# Substitutions in a minibinder against a bacterial DUF4399 domain-containing protein

Our target is a bacterial DUF4399 domain-containing protein.

Target sequence: MKNILTAIGIGFLATAALAGGDTAANPEARVYFANLADGDTVSSPVTVIFGLSGMGVAPAGTEAENTGHHHLLVDRPPMGQGADGAEELTYALPADDNHRHFGKGQTEVTLDLAPGKHTLQLVMGDYTHVPHATPIMSEVITIEVK

Starting binder sequence: GAEEIYQKYKDEMFKAKTAKELFDLHEKLFKDLRQEYKNDPKRAVLEFRKVLVKLDPPIDKFPEEERKEFYRKVRELMK

Every structure and binding effect we discuss is computed, and none is measured.

## Step 1: D56N

Our calculations indicate that D56N disfavors complex formation with the target. This substitution, in the binder's third helix, removes a negative charge while keeping nearly the same shape. Neither version settles into a reliable position on the target, so we have no contacts to explain the result. The starting design remains our parent sequence, the one we build on.

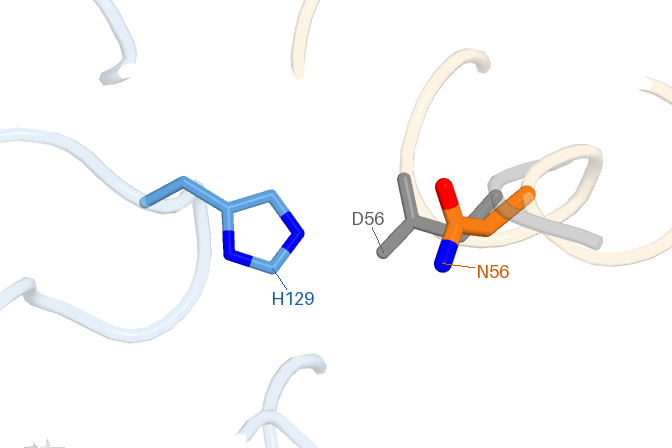
D56N near target H129, with the old side chain in gray, the new one in orange and the target residue in blue. Dashes in these pictures mark polar contacts in a single prediction; the description keeps to bonds found in a majority of the models.

## Step 2: V53L, Y71I and R75V

The binder bearing V53L, Y71I and R75V is predicted to stick less well than the parent sequence. We lengthen a hydrophobic side chain in helix 3, while helix 4 trades an aromatic ring and a positive charge for branched hydrocarbons. The binding mode is still uncertain, and we cannot separate these effects. We keep none of them.

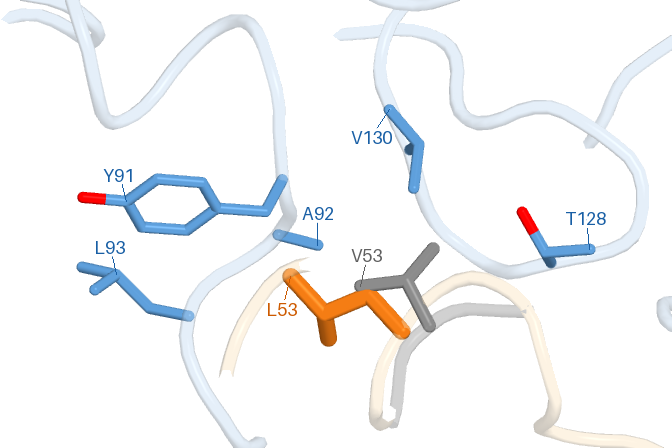
V53L near target Y91, A92, T128 and V130, with the old binder laid onto the new pose.

## Step 3: V53T, D56Q and R75V

Adding V53T, D56Q and R75V is expected to weaken binding. In binder helix 3, threonine puts a hydroxyl where valine has a methyl, and glutamine replaces an acid with a longer amide. Helix 4 loses an arginine. Without a trustworthy complex the cause stays open, and the parent sequence stands.

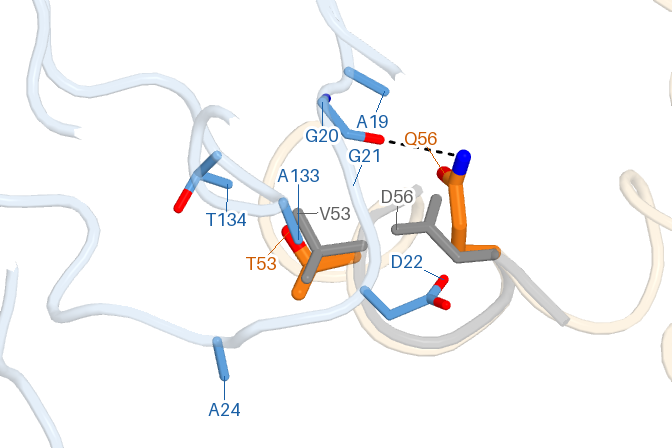
V53T and D56Q near target G20, D22, A133 and T134, with the old binder laid onto the new pose.

## Step 4: D56Q

Now take D56Q alone: our calculations say it disfavors the complex, so we leave it behind. Both amides have fared worse than aspartate at binder position 56. That suggests the carboxylate is useful, although these models are too uncertain to identify its partner.

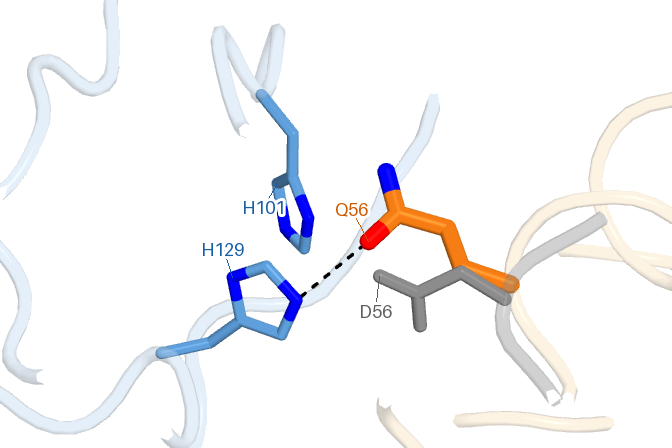
D56Q beside target H101 and H129.

## Step 5: E64R, R67Y and K68R

With E64R, R67Y and K68R, the binder is predicted to hold the target less well. Along helix 4, we reverse one charge, replace another with an aromatic ring, and exchange lysine for arginine. Again no dependable docking emerges to tell us why, and we stay with the starting design.

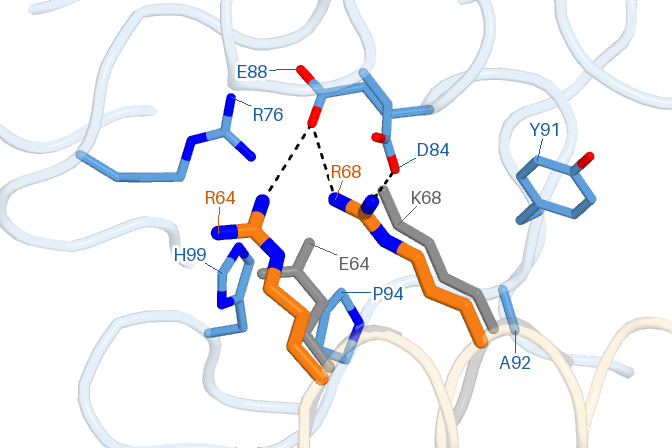
E64R and K68R near target D84, E88, Y91 and P94, with the old binder laid onto the new pose.

## Step 6: M78E

Adding M78E is expected to make binding far tighter. For the first time we have a well-defined complex, in which E78, at the end of binder helix 4, rests against target Y91.

Glutamate can lay its methylene groups on an aromatic ring while leaving its charged tip in water, which may suit this spot better than methionine does. Still, that contact hardly explains so large a gain. M78E enters the parent sequence.

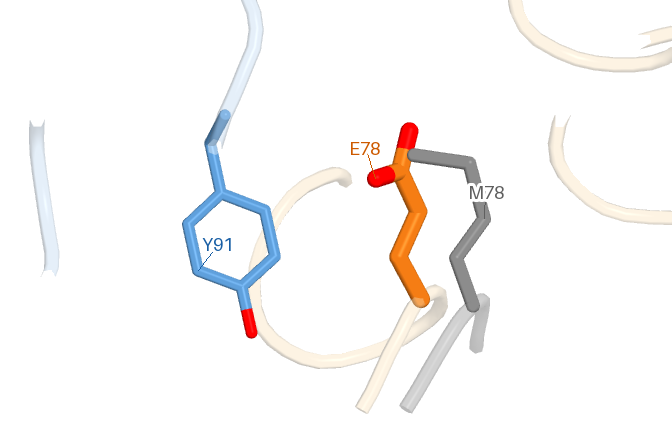
M78E beside target Y91.

## Step 7: E64N

Our calculations indicate that E64N strongly favors complex formation. E64, in binder helix 4, packs against target D97 and hydrogen-bonds to its backbone, but in doing so brings a negative charge close to target D96 and D97.

Asparagine keeps the packing and the hydrogen bond without the charge, so the likely benefit is relief from repulsion at this acidic loop. The gain comes even though binder K79 loses its salt bridge to target E87. We carry E64N forward.

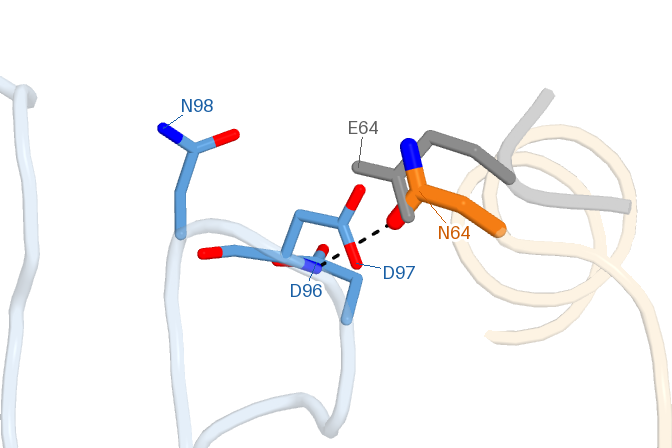
E64N beside target D96, D97 and N98.

## Step 8: N39D, N64S and Y71S

The binder bearing N39D, N64S and Y71S is predicted to stick less well than the parent sequence. Binder position 39 lies in a loop and makes no lasting contact either way. In helix 4, S64 preserves asparagine's interactions with target D97, while S71 touches target P94 but gives up tyrosine's contact with A95.

Elsewhere, binder V53 leaves target H129, and binder K68 loses its salt bridge to target D96. We cannot pin the result on any one substitution, and we adopt none.

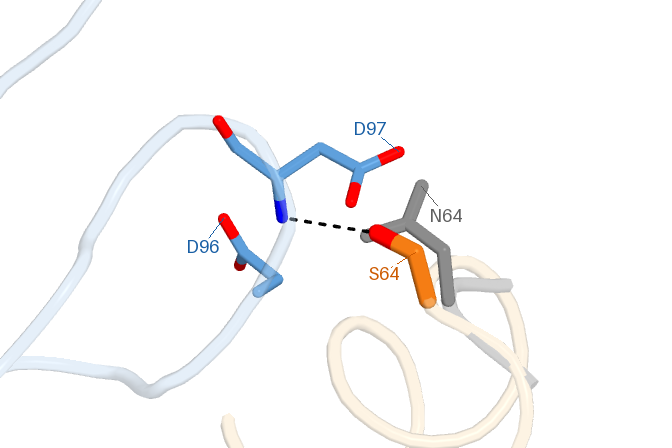
N64S beside target D96 and D97.

## Step 9: R49H, K50M and K79N

Adding R49H, K50M and K79N is expected to make binding far weaker. Consider what the original residues do. In binder helix 3, R49 hydrogen-bonds to the backbone of target T90 and lies against T128 and V130, while its neighbor K50 leans on target Y127. The binder's terminal K79 rests on target Y91.

The variant has no convincing placement at all. These long, positive side chains may help anchor the binder, though we cannot say which matters most. The parent sequence keeps them.

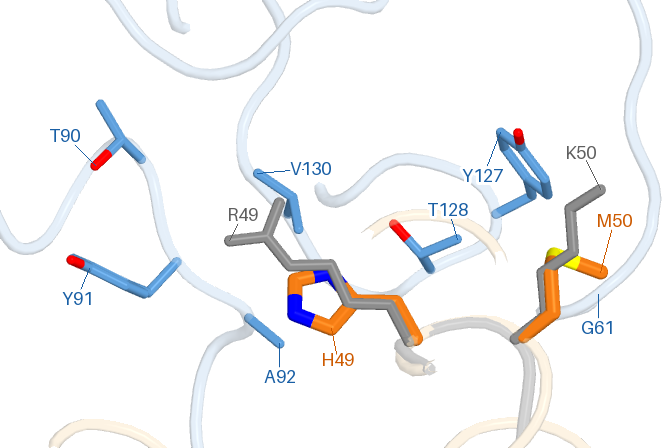
R49H and K50M near target T90, Y127, T128 and V130, with the variant laid onto the earlier design's pose.

## Step 10: K15G

By our calculations, K15G is roughly neutral toward complex formation. This position is in binder helix 1, where neither lysine nor glycine steadily engages the target. Glycine can destabilize a helix, but no clear cost appears here. With no advantage either, we retain K15.

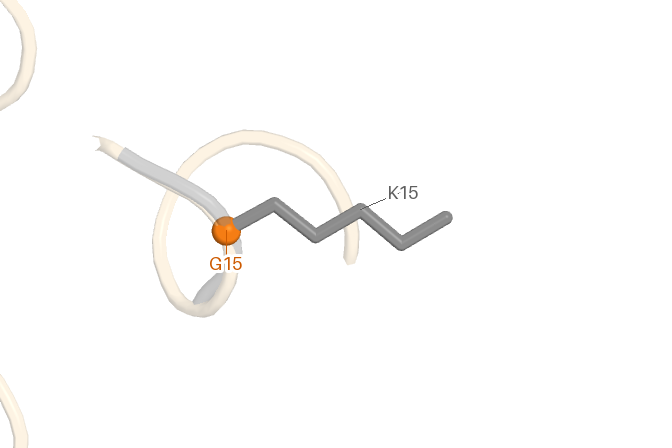
K15G, with no target residue close enough to be drawn.

## Step 11: K68Y

The binder bearing K68Y is predicted to stick far less well. K68, in binder helix 4, packs against target D96, forms a salt bridge with it, and hydrogen-bonds to target N98. Tyrosine only grazes D96.

A plausible reading is that the rigid ring cannot nestle against this loop as the flexible lysine does. Binder K79 regains its salt bridge to target E87, but that does not compensate, and the parent sequence is unchanged.

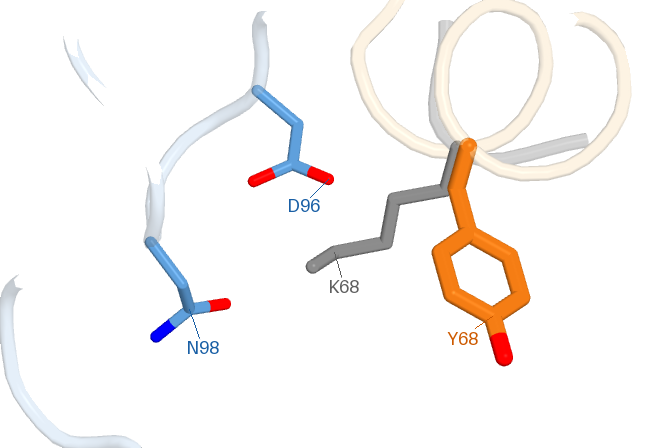
K68Y beside target D96 and N98.

## Step 12: K68I

Adding K68I is expected to leave binding about the same. Isoleucine also gives up the salt bridge to target D96 and the hydrogen bond to N98, yet it stays packed against D96.

Compare that with tyrosine. Both replacements remove the charge, so losing the charge cannot alone explain the previous step. A close fit against the loop seems to matter more. We keep K68.

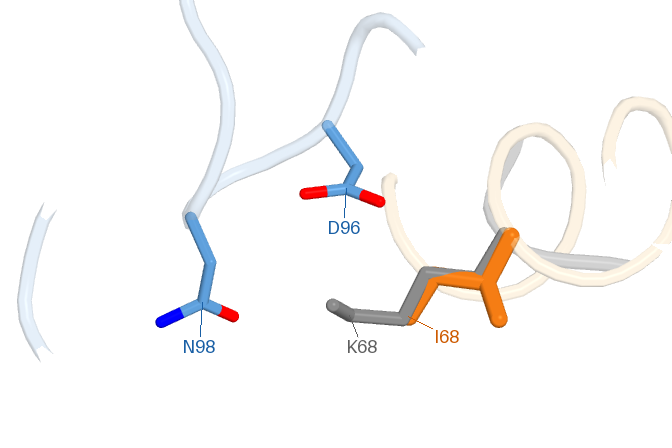
K68I beside target D96 and N98.

## Step 13: R49L, D56N and D60W

Our calculations indicate that R49L, D56N and D60W together strongly disfavor the complex. All lie in binder helix 3. In the parent sequence, R49 hydrogen-bonds to the backbone of target T90, D56 hydrogen-bonds to target H129, and D60 just brushes target A95.

Leucine's side chain cannot donate a hydrogen bond, asparagine removes a charge, and tryptophan adds considerable bulk. Any of these might explain why the binder no longer finds a definite seat, though notice that both variants lacking R49 share this fate. The parent sequence stands.

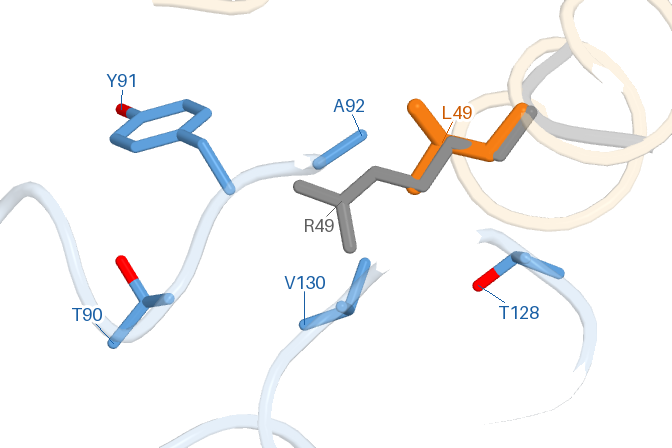
R49L near target T90, T128 and V130, with the variant laid onto the earlier design's pose.

## Step 14: F48G, P58V and Y71S

The binder bearing F48G, P58V and Y71S is predicted to stick better than the parent sequence. Positions 48 and 58, in binder helix 3, have no persistent target contact before or after. In helix 4, S71 again keeps target P94 and lets go of A95.

The new interactions arise elsewhere. Binder K42 forms a salt bridge with target D22, and target H101 gains packing from binder D56 and a hydrogen bond from binder D60. Meanwhile binder V53 parts from target H129, and binder E78 from target Y91.

Perhaps removing a bulky ring and a proline lets helix 3 sit differently. Y71S also appeared in step 8, with the opposite outcome, so we credit only the combination. All three substitutions join the parent sequence.

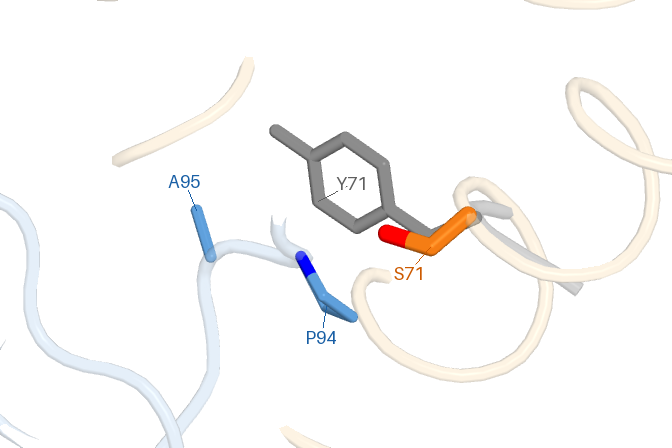
Y71S beside target P94 and A95.

## Step 15: K42R

Adding K42R is expected to make little difference to binding. At this position in binder helix 3, lysine and arginine each form a salt bridge with target D22. Either positive group appears to serve, and we stay with lysine.

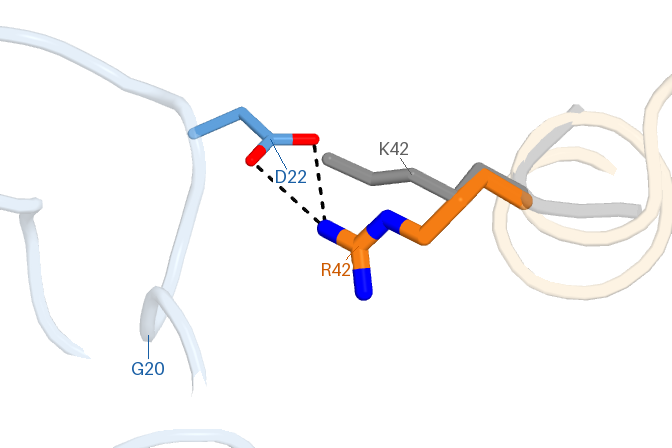
K42R beside target G20 and D22.

## Step 16: V53W

Our calculations indicate that V53W strongly disfavors complex formation. V53, in binder helix 3, fits against target A60 and T128. Tryptophan keeps A60 but exchanges T128 for G61.

The effects spread: binder D60 loses its hydrogen bond to target H101, and binder R67 stops packing on target A95. The large indole probably needs more room than this site offers and nudges the binder out of register. We keep valine.

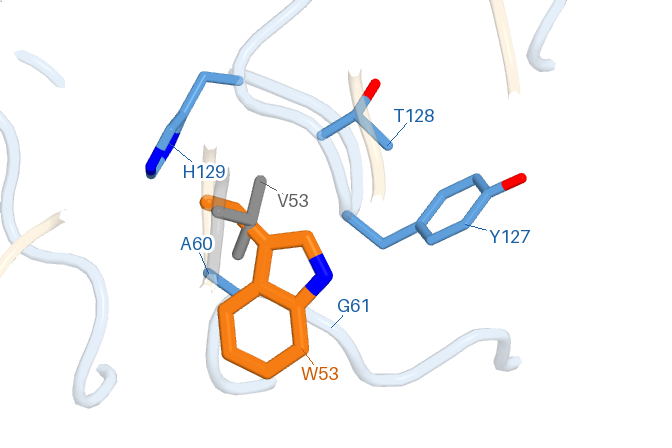
V53W among target A60, G61, Y127, T128 and H129.

## Step 17: D56S, D60L and S71N

With D56S, D60L and S71N, the binder is predicted to hold the target far less well. In the parent sequence, binder D56 and D60 hydrogen-bond to target H129 and H101, respectively, and binder S71 touches target P94.

The variant docks differently. Its S56 meets target P94 and A95, hydrogen-bonding to the A95 backbone, its L60 lies on target P94 and D96, and its N71 moves to target Y91. Carboxylates are good partners for histidine, so losing them may release helix 3 from its site, although S71N could contribute too. We adopt none of these.

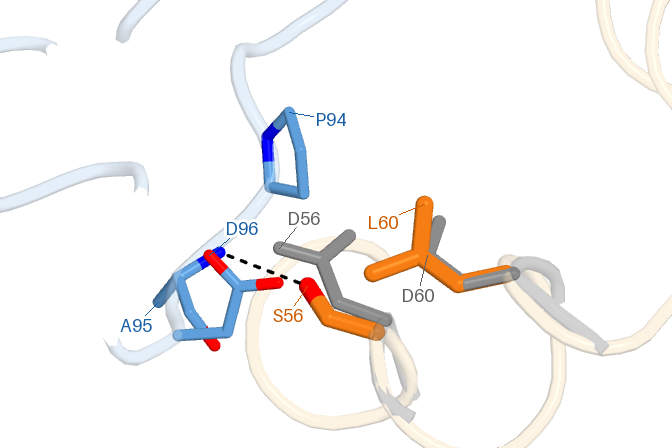
D56S and D60L near target P94, A95 and D96, with the old binder laid onto the new pose.

## What this target wants from a binder

The best design of the series comes from step 14. It carries F48G, P58V, E64N, Y71S and M78E, and is predicted to bind far better than the start.

Final binder sequence: GAEEIYQKYKDEMFKAKTAKELFDLHEKLFKDLRQEYKNDPKRAVLEGRKVLVKLDPVIDKFPNEERKEFSRKVRELEK

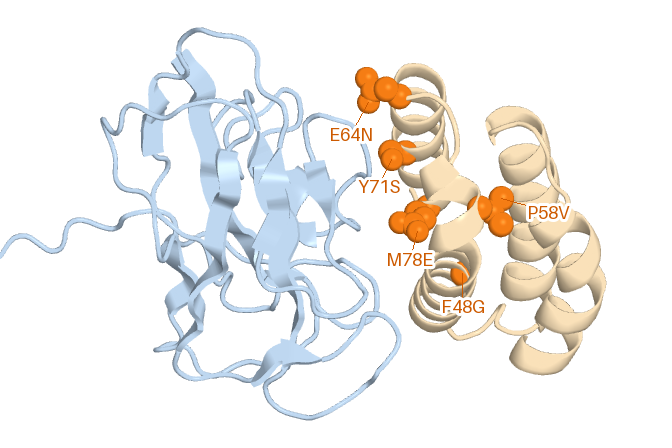
The whole final complex, with the target in pale blue, the binder in pale orange and the side chains that differ from the start as orange spheres.

Binder helices 3 and 4 carry the modelled interface, mostly against target loops. On helix 3, the predictions favor lysine or arginine at 42 for target D22, and a compact hydrophobic residue at 53 for target A60 and T128. They favor aspartates at 56 and 60, facing target H129 and H101. They also favor keeping R49 against target T90, T128 and V130, and K50 against target Y127. The evidence for positions 49, 50 and 60 comes only from combined substitutions.

On helix 4, the predictions favor a neutral hydrogen-bonding residue at 64 and a close-packing lysine or isoleucine at 68, beside the target's acidic D96 and D97. Binder R67 and R75 form salt bridges with target D97 and D84, respectively, and both R75 and the terminal K79 rest on target Y91. A small serine at 71 can suffice against target P94. Glutamate is strongly preferred to methionine at 78, for reasons the final contacts do not reveal.

Finally, the predictions advise against a negative charge at binder position 64, tryptophan at 53, tyrosine at 68, and combinations that strip away R49 or the aspartates facing the target's histidines.